# Side-chain swaps in a minibinder against a Microterricola DUF6916 protein

The starting design was a helical minibinder of 71 residues, modelled with its second helix lying against the strands of its target, a DUF6916 domain-containing protein from Microterricola.

Target sequence: MSGHTPGLPSHAELLAVVGDDFAASDGAGQPLELTLTACSDLRSGGGYMSFSLTLRSADAREQGIFALSHATLGDVEIFLVPSGADASGTEYTASFTSLEA

Starting design: SNREWLEKLLAYLERKAKEEGNELARTLFGQFRHIYDSGQYSSPFISEFDKYKGDPEQFKRFLEEIERKIQ

Here is the predicted structure of the unmutated complex.
């Protein structure tokens, strides 16, 4: 078997693990823990499907490609952008668009 | 311009995803395509894009790091 960078899990698989923690590394390779706090509904239009993820961590990091690990989803790499911060930590977002009919 | 650089990156990611089956490239293509197509709704990325607008070399280095990750 080649590679250990599996593709992005499906929307349904991501939705099923909302609330779970992921062991992660930021774009600089520094470890952190991320919690998946939301997975939006699928939106469709113009022949495209889109959805977004919201994650949170106590750690503030710059945008980049984060490597995430989950016990049932395996390893995935996602570009995350810090989108806000409050007393509990930093929020990160990712949005996806794919061509699906 | 930064728009032109992003267009080239999208073409590169699409090629890597389609022709080589690169799964990270497929994921990133979807993410950057979303931002490119819906700039009005991509506030976090647009905010980061504004950070680069006075420094095109910084944006170029950002895109080069993306390409390096795809390799």
């Amino acid at each position: 078997m080649s590679g250990h960078t599996p593709g992005l899990p499906s929307h349904a698989e991501l939705l099923a693990v909302v609330g779970d923690d992921f062991a992660a590394s930021d774009g600089a390779g520094q470890p952190l823990e991320l919690t998946l706090t939301a997975c939006s509904d699928l939106r469709s239009g113009g022949g495209y499907m889109s959805f977004s993820l919201t994650l949170r961590s106590a750690d503030a990091r710059e945008q980049g490609i984060f490597a995430l690990s989950h016990a049932t989803l395996g390893d995935v790499e996602i570009f995350l952008v810090p989108s806000g911060a409050d007393a509990s930590g930093t929020e990160y977002t990712a949005s996806f668009t794919s061509l699906e009919a | 311009s930064n728009r032109e650089w992003l267009e080239k990156l999208l073409a590169y990611l699409e090629r890597k995803a389609k022709e080589e089956g690169n799964e990270l490239a497929r994921t990133l293509f979807g993410q950057f395509r979303h931002i490119y197509d819906s700039g009005q709704y991509s506030s976090p990325f647009i905010s980061e894009f504004d950070k680069y607008k006075g420094d095109p070399e910084q944006f170029k280095r950002f895109l080069e790091e993306i390409e390096r990750k795809i390799q």

Along helix 2, the binder's E23 met the target's G7 loop, L24 lay against target E77, and L28 against target I65. Binder Q31 and F32 covered target F79, while G30, R33 and H34 reached target Y48 and the strand running from S95 to T97. Outside that helix, binder P44 touched target V81, and helix 4 placed F62 on target F79 and K69 on target I65.

All structures and outcomes here were computed, and no affinity was measured. Each design was made from, and compared with, the best so far, called the parent sequence.

## 1. G30A, Q31S and F45D

Together, these swaps reduced predicted affinity, and the design could not be placed reliably. Binder G30 had formed a backbone hydrogen bond with target T97, while Q31 had bonded to the backbone of target F79 and rested against F79 and F96. Alanine may crowd that close approach, and serine may fall short. The loop swap added charge near target F79 and V81, so any of the three could have been responsible.

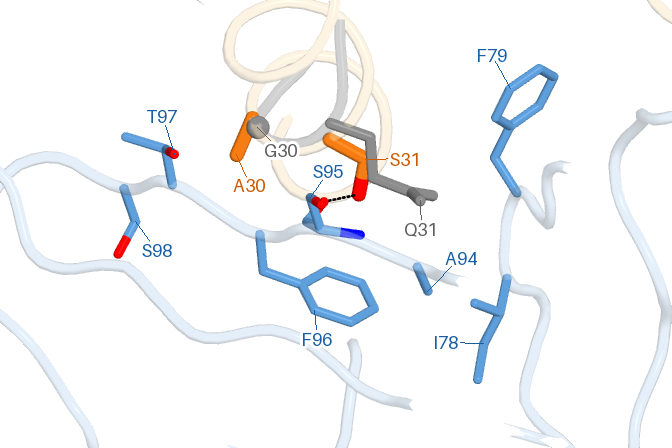
Q31S and G30A near target F79, F96 and T97, with old side chains gray, new ones orange and target residues blue. In every panel, a dashed line is a polar contact in that particular model; some don't hold up in repeat predictions, and the text doesn't count them.

## 2. L28Y

With L28Y applied, binding was presumably reduced. The binder's leucine had nestled against target I65, a natural aliphatic pairing, and with tyrosine no dependable arrangement emerged. A rigid ring with a polar tip probably fitted this spot poorly.

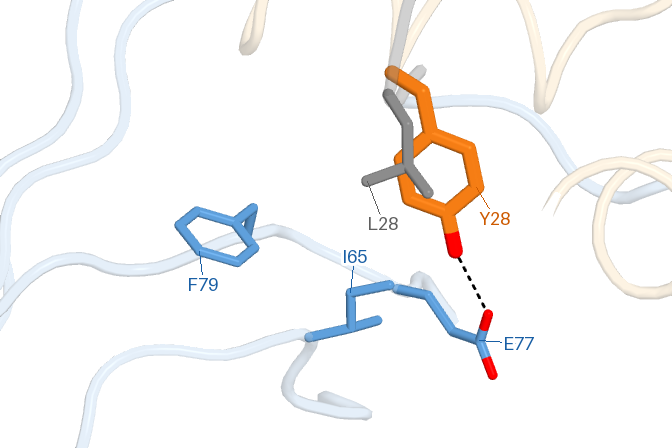
L28Y beside target I65, E77 and F79.

## 3. L28V, R33I and F45I

The predicted effect of this trio was detrimental, leaving the docking uncertain. Valine shortened the binder side chain facing target I65, and isoleucine could not reproduce R33's hydrogen bond to target Y48. Binder F45 had only grazed the target. Both helix 2 swaps also introduced beta-branched residues, which helices tend to disfavor.

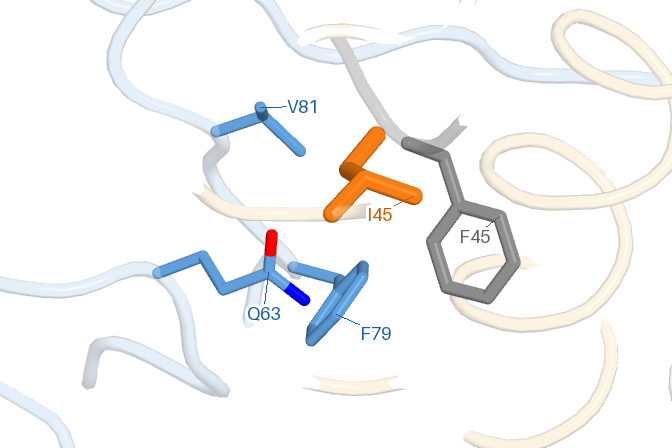
F45I near target Q63, F79 and V81.

## 4. E23H, L24R and L28V

These substitutions lowered modelled affinity. In the parent, binder E23 bonded to the backbone of target G7, L24 leaned on target E77, and L28 on target I65. Arginine might in principle have paired with E77, but no trustworthy complex appeared. L28V recurred here, again in company, so its own cost remained unknown.

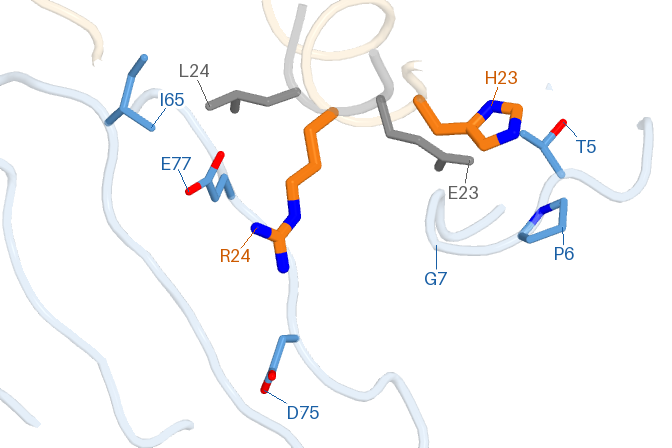
E23H and L24R near target P6, G7 and E77.

## 5. L24A, R33M and E48D

With these three applied, binding was expected to weaken, and the binder found no clear seat. Alanine removed most of the side chain that had met target E77, and methionine gave up arginine's hydrogen bond to target Y48. Those seemed likelier causes than shortening binder E48, which lay at the fringe near target Q63 and V81.

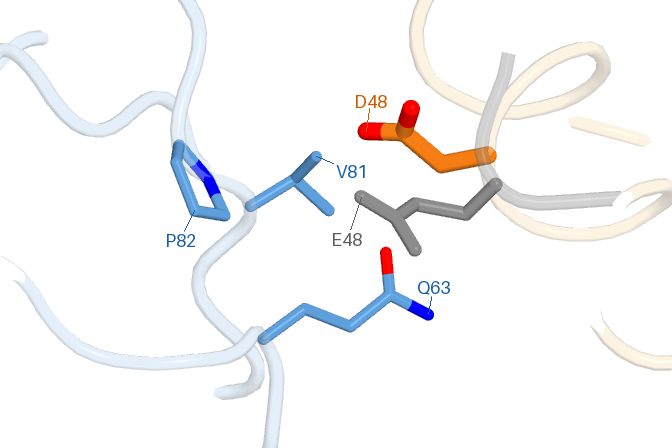
E48D near target Q63, V81 and P82.

## 6. R26A and I35L

The computed effect of this pair was unfavorable, with no well-defined complex. Neither helix 2 residue had touched the target consistently, so the contacts did not explain the result. An effect on the binder's own fold was possible.

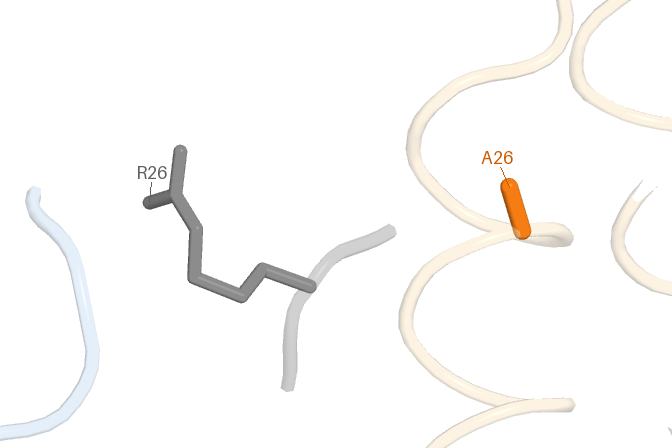
R26A, overlaid on the parent's pose, with no target residue close enough to draw.

## 7. L24Y

The L24Y substitution reduced predicted affinity. Binder L24 had rested on target E77, and the tyrosine design could not be positioned with confidence. As at position 28, an aromatic ring seemed a poor stand-in for leucine.

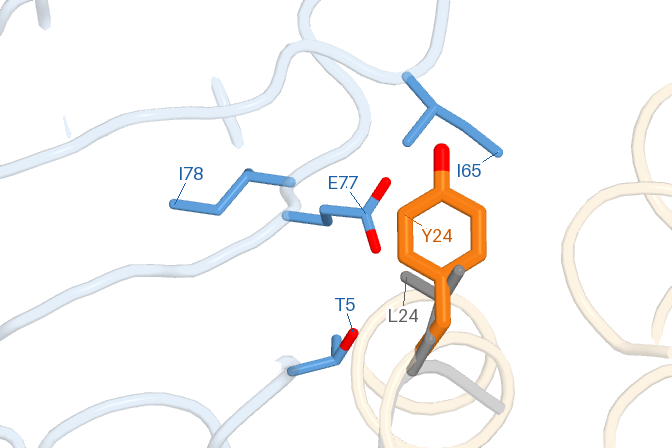
L24Y, overlaid on the parent's pose, near target T5, I65 and E77.

## 8. R33V and F62Y

With both swaps applied, binding was presumably weakened, and the placement became doubtful. Valine could not supply binder R33's hydrogen bond to target Y48, and tyrosine added a hydroxyl where binder F62 had met the nonpolar ring of target F79. Every replacement of R33 had now fared poorly, though none had been tested alone.

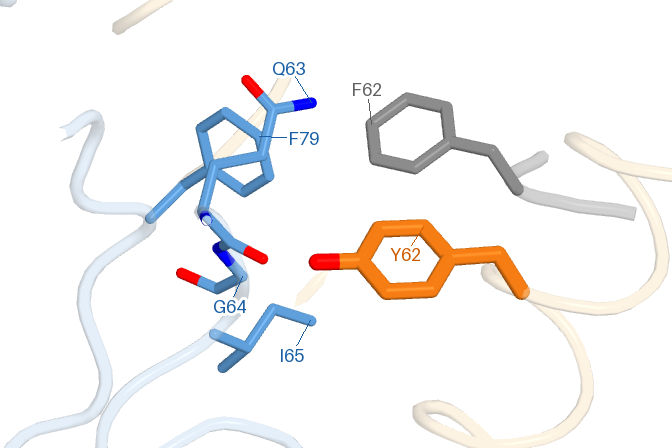
F62Y, overlaid on the parent's pose, near target Q63, I65 and F79.

## 9. E23A, F45A and F62L

The predicted effect of these swaps was favorable, and the design became the parent sequence. Binder A23 touched target P6 in place of the glutamate's bond to G7, A45 had no lasting contact, and L62 kept the packing on target F79. Elsewhere, binder T27 gained target L8 and H34 gained target F96. Smaller side chains may have let helix 2 settle more snugly, but no single swap could take the credit.

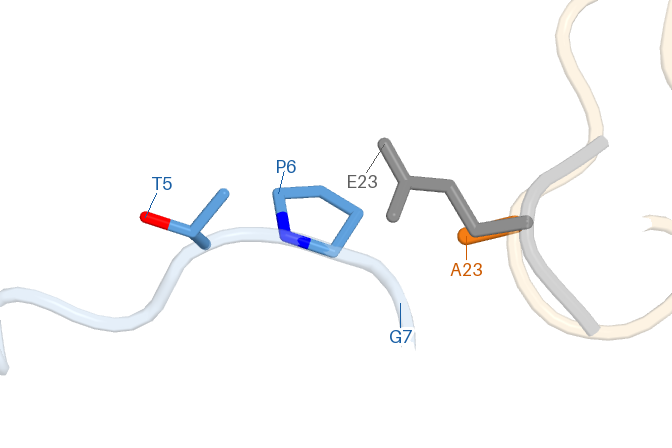
E23A beside target T5, P6 and G7.

## 10. D37E, L62M and K69L

This combination sharply reduced modelled affinity and gave no reliable docking. Binder D37 had only brushed target Y48 and T97, whereas L62 and K69 had held helix 4 against target F79 and I65. Methionine's flexibility or the loss of positive charge near target E77 could have loosened that side.

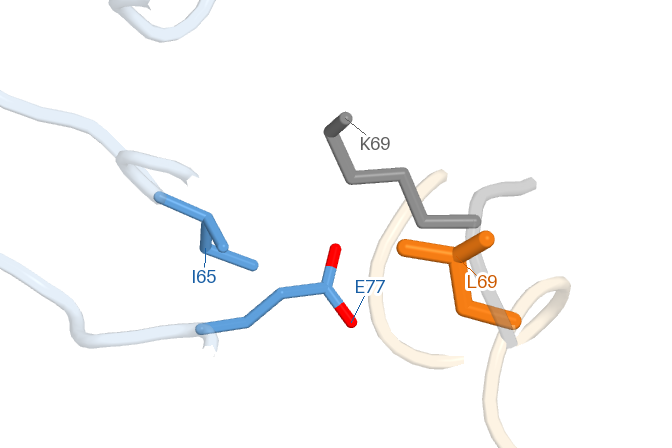
K69L near target I65 and E77.

## 11. A23D

With A23D applied, binding was presumably maintained, and the parent sequence was kept. The binder's aspartate retained alanine's contact with target P6, added G7, and restored a hydrogen bond to the G7 backbone. That bond apparently offered little net benefit, perhaps because water competes well at a loop's edge.

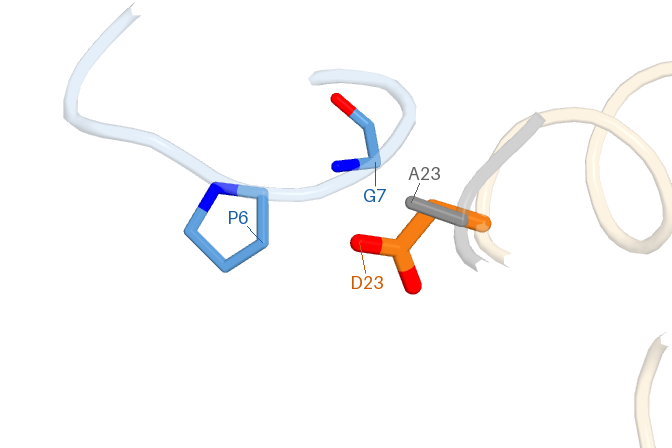
A23D beside target P6 and G7.

## 12. L28M and K69R

The computed effect of this pair was strongly detrimental. Binder L28 and K69 had both pressed on target I65, and their replacements left the pose unresolved. Each swap preserved the general chemistry, which suggested that shape mattered around I65, for at least one of them.

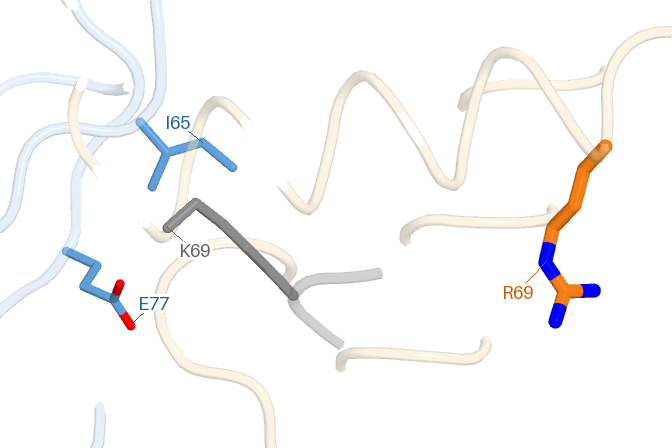
K69R, overlaid on the parent's pose, near target I65 and E77.

## 13. Q31E, E48M and E65I

These substitutions greatly lowered predicted affinity, and no convincing complex formed. Binder E48 and E65 had made little or no contact, making Q31E the natural, though unproven, suspect. Glutamate lacks the amide that can donate a hydrogen bond to the target's F79 backbone, and it would put a charge against target F79 and F96.

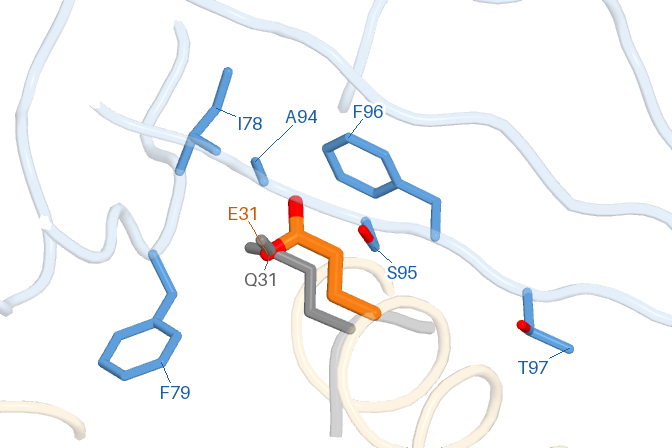
Q31E, overlaid on the parent's pose, near target F79, F96 and T97.

## 14. F32L

With F32L applied, binding was expected to fall steeply. The binder's phenylalanine had lain against target F79, and with leucine the pose became uncertain. Greasiness alone was apparently insufficient: the broad ring may have been needed to cover F79 or brace the binder's core.

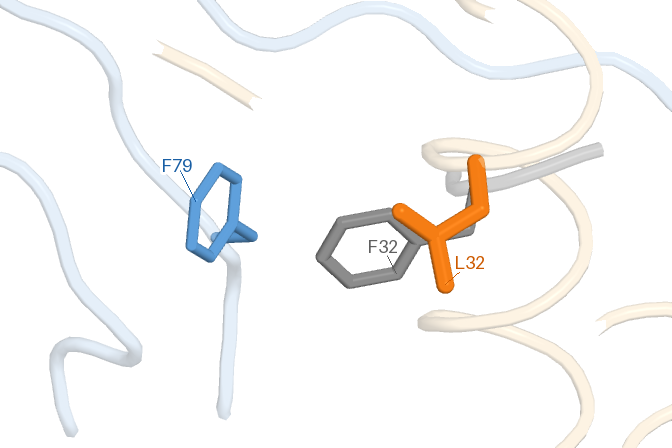
F32L beside target F79.

## 15. H34F and Y52V

The modelled effect of these swaps was favorable, and both were carried forward. Binder F34 gave up histidine's hydrogen bond to target T97, kept contact with S95 and F96, and extended to target S50, plausibly covering the sheet better. Binder Y52 had skimmed target Q63, and V52 made no persistent contact. Binder R33 also gained target T97, and binder E65 bonded to the backbone of target I65.

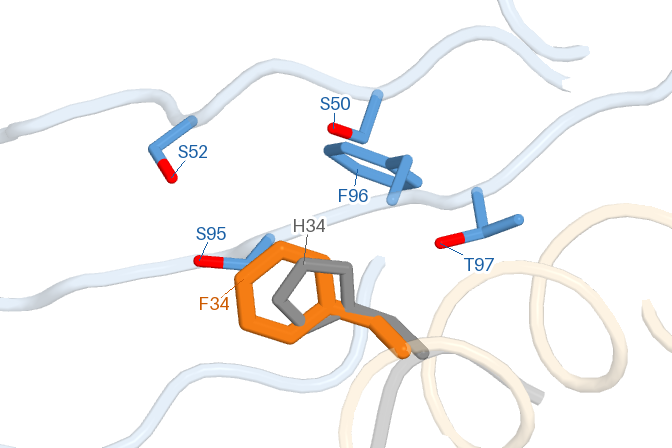
H34F against target S50, S95, F96 and T97.

## 16. F34N

The F34N substitution reduced predicted affinity, so phenylalanine stayed. Asparagine still touched target S95 and F96 and recovered the hydrogen bond to T97, but it no longer reached S50. Binder R33 lost target T97, while I66 gained target I65. Despite the surrounding hydroxyls, this site seemed to value a broad nonpolar ring above a hydrogen bond.

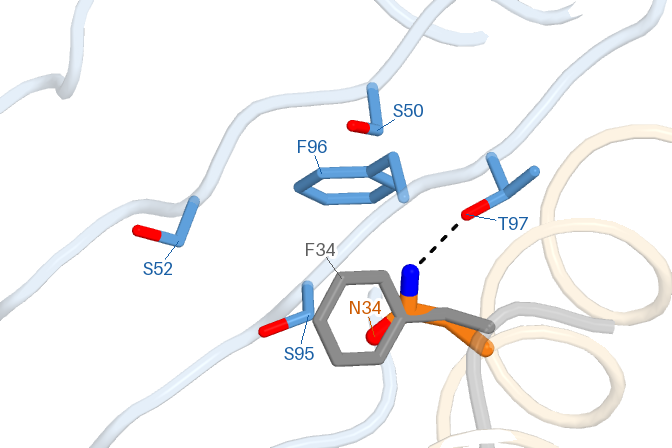
F34N against target S50, S95, F96 and T97.

## 17. T27I

With T27I applied, binding was presumably enhanced, giving a new parent sequence. The binder's threonine had touched target L8, and isoleucine spanned both G7 and L8. Binder I35 also reached target F79, although A23 left target P6. A larger, wholly nonpolar side chain probably suited the target's leucine better than a hydroxyl did.

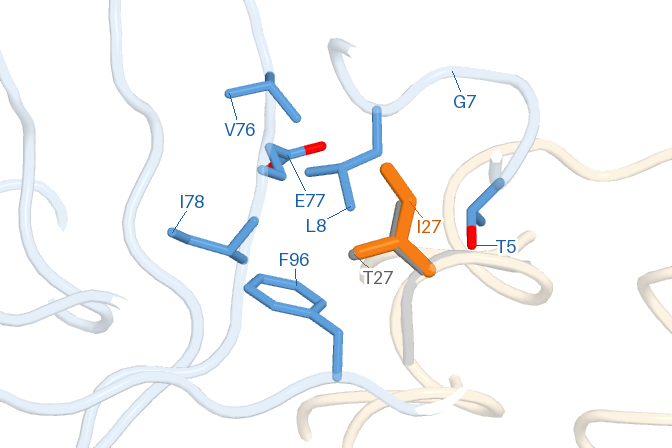
T27I near target G7, L8, I78 and F96.

## 18. K53V

The predicted effect of K53V was strongly favorable, and the swap was kept. Binder K53, in helix 3, had scarcely reached target Q63, and valine made no stable contact. The new touch between binder Q58 and target E62 hardly explained so large a gain; an indirect adjustment of helices 3 and 4 was one possibility.

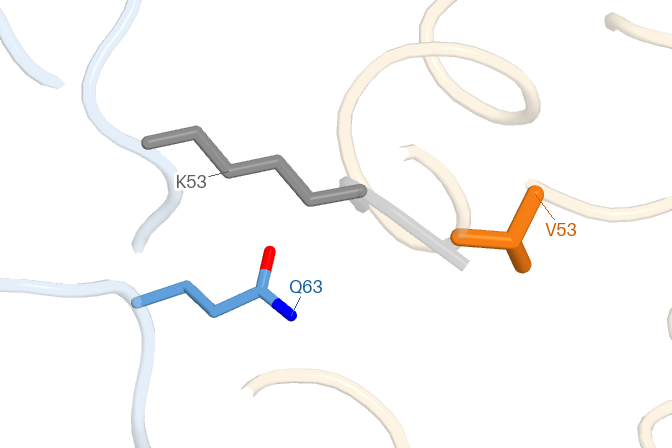
K53V near target Q63.

## The final design and what the target wants

The best design carried E23A, T27I, H34F, F45A, Y52V, K53V and F62L. It was predicted to bind far better than the start, with a confidently modelled interface.

Final design: SNREWLEKLLAYLERKAKEEGNALARILFGQFRFIYDSGQYSSPAISEFDKVVGDPEQFKRLLEEIERKIQ

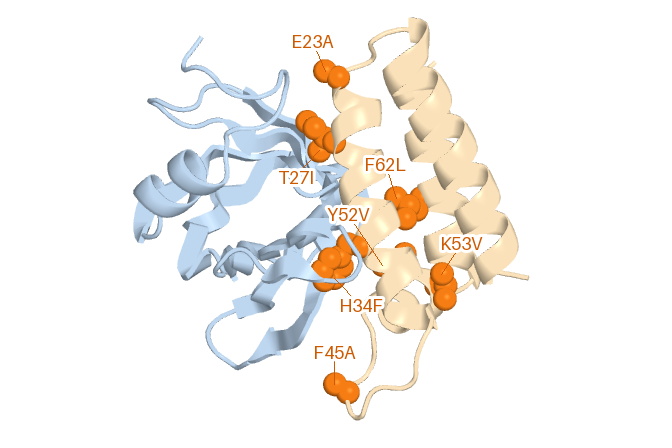
The final complex, with the target pale blue, the binder pale orange and side chains that differ from the start as orange spheres.

The predictions favor a largely nonpolar helix 2 face centered on target F79, which in the final model met binder Q31, F32, I35, V52 and L62. Single swaps give the clearest guidance: phenylalanine at binder positions 32 and 34, isoleucine at 27 against the target's G7 and L8, leucine rather than tyrosine at 24 and 28, and valine rather than lysine at 53. Position 23 accepts alanine or aspartate about equally.

On weaker evidence from combined swaps, they favor keeping binder G30 and Q31 for their hydrogen bonds to the target's backbone, R33 beside target T97, and K69 against target I65. Polar contacts completed the final model, with binder E48 bonding to target S95, and salt bridges joining binder R61 to target E62 and binder K69 to target E77.

The computed results argue against shrinking the binder's rings at 32 and 34, reshaping its side chains around target I65, or trading nonpolar coverage for a hydrogen bond at 34.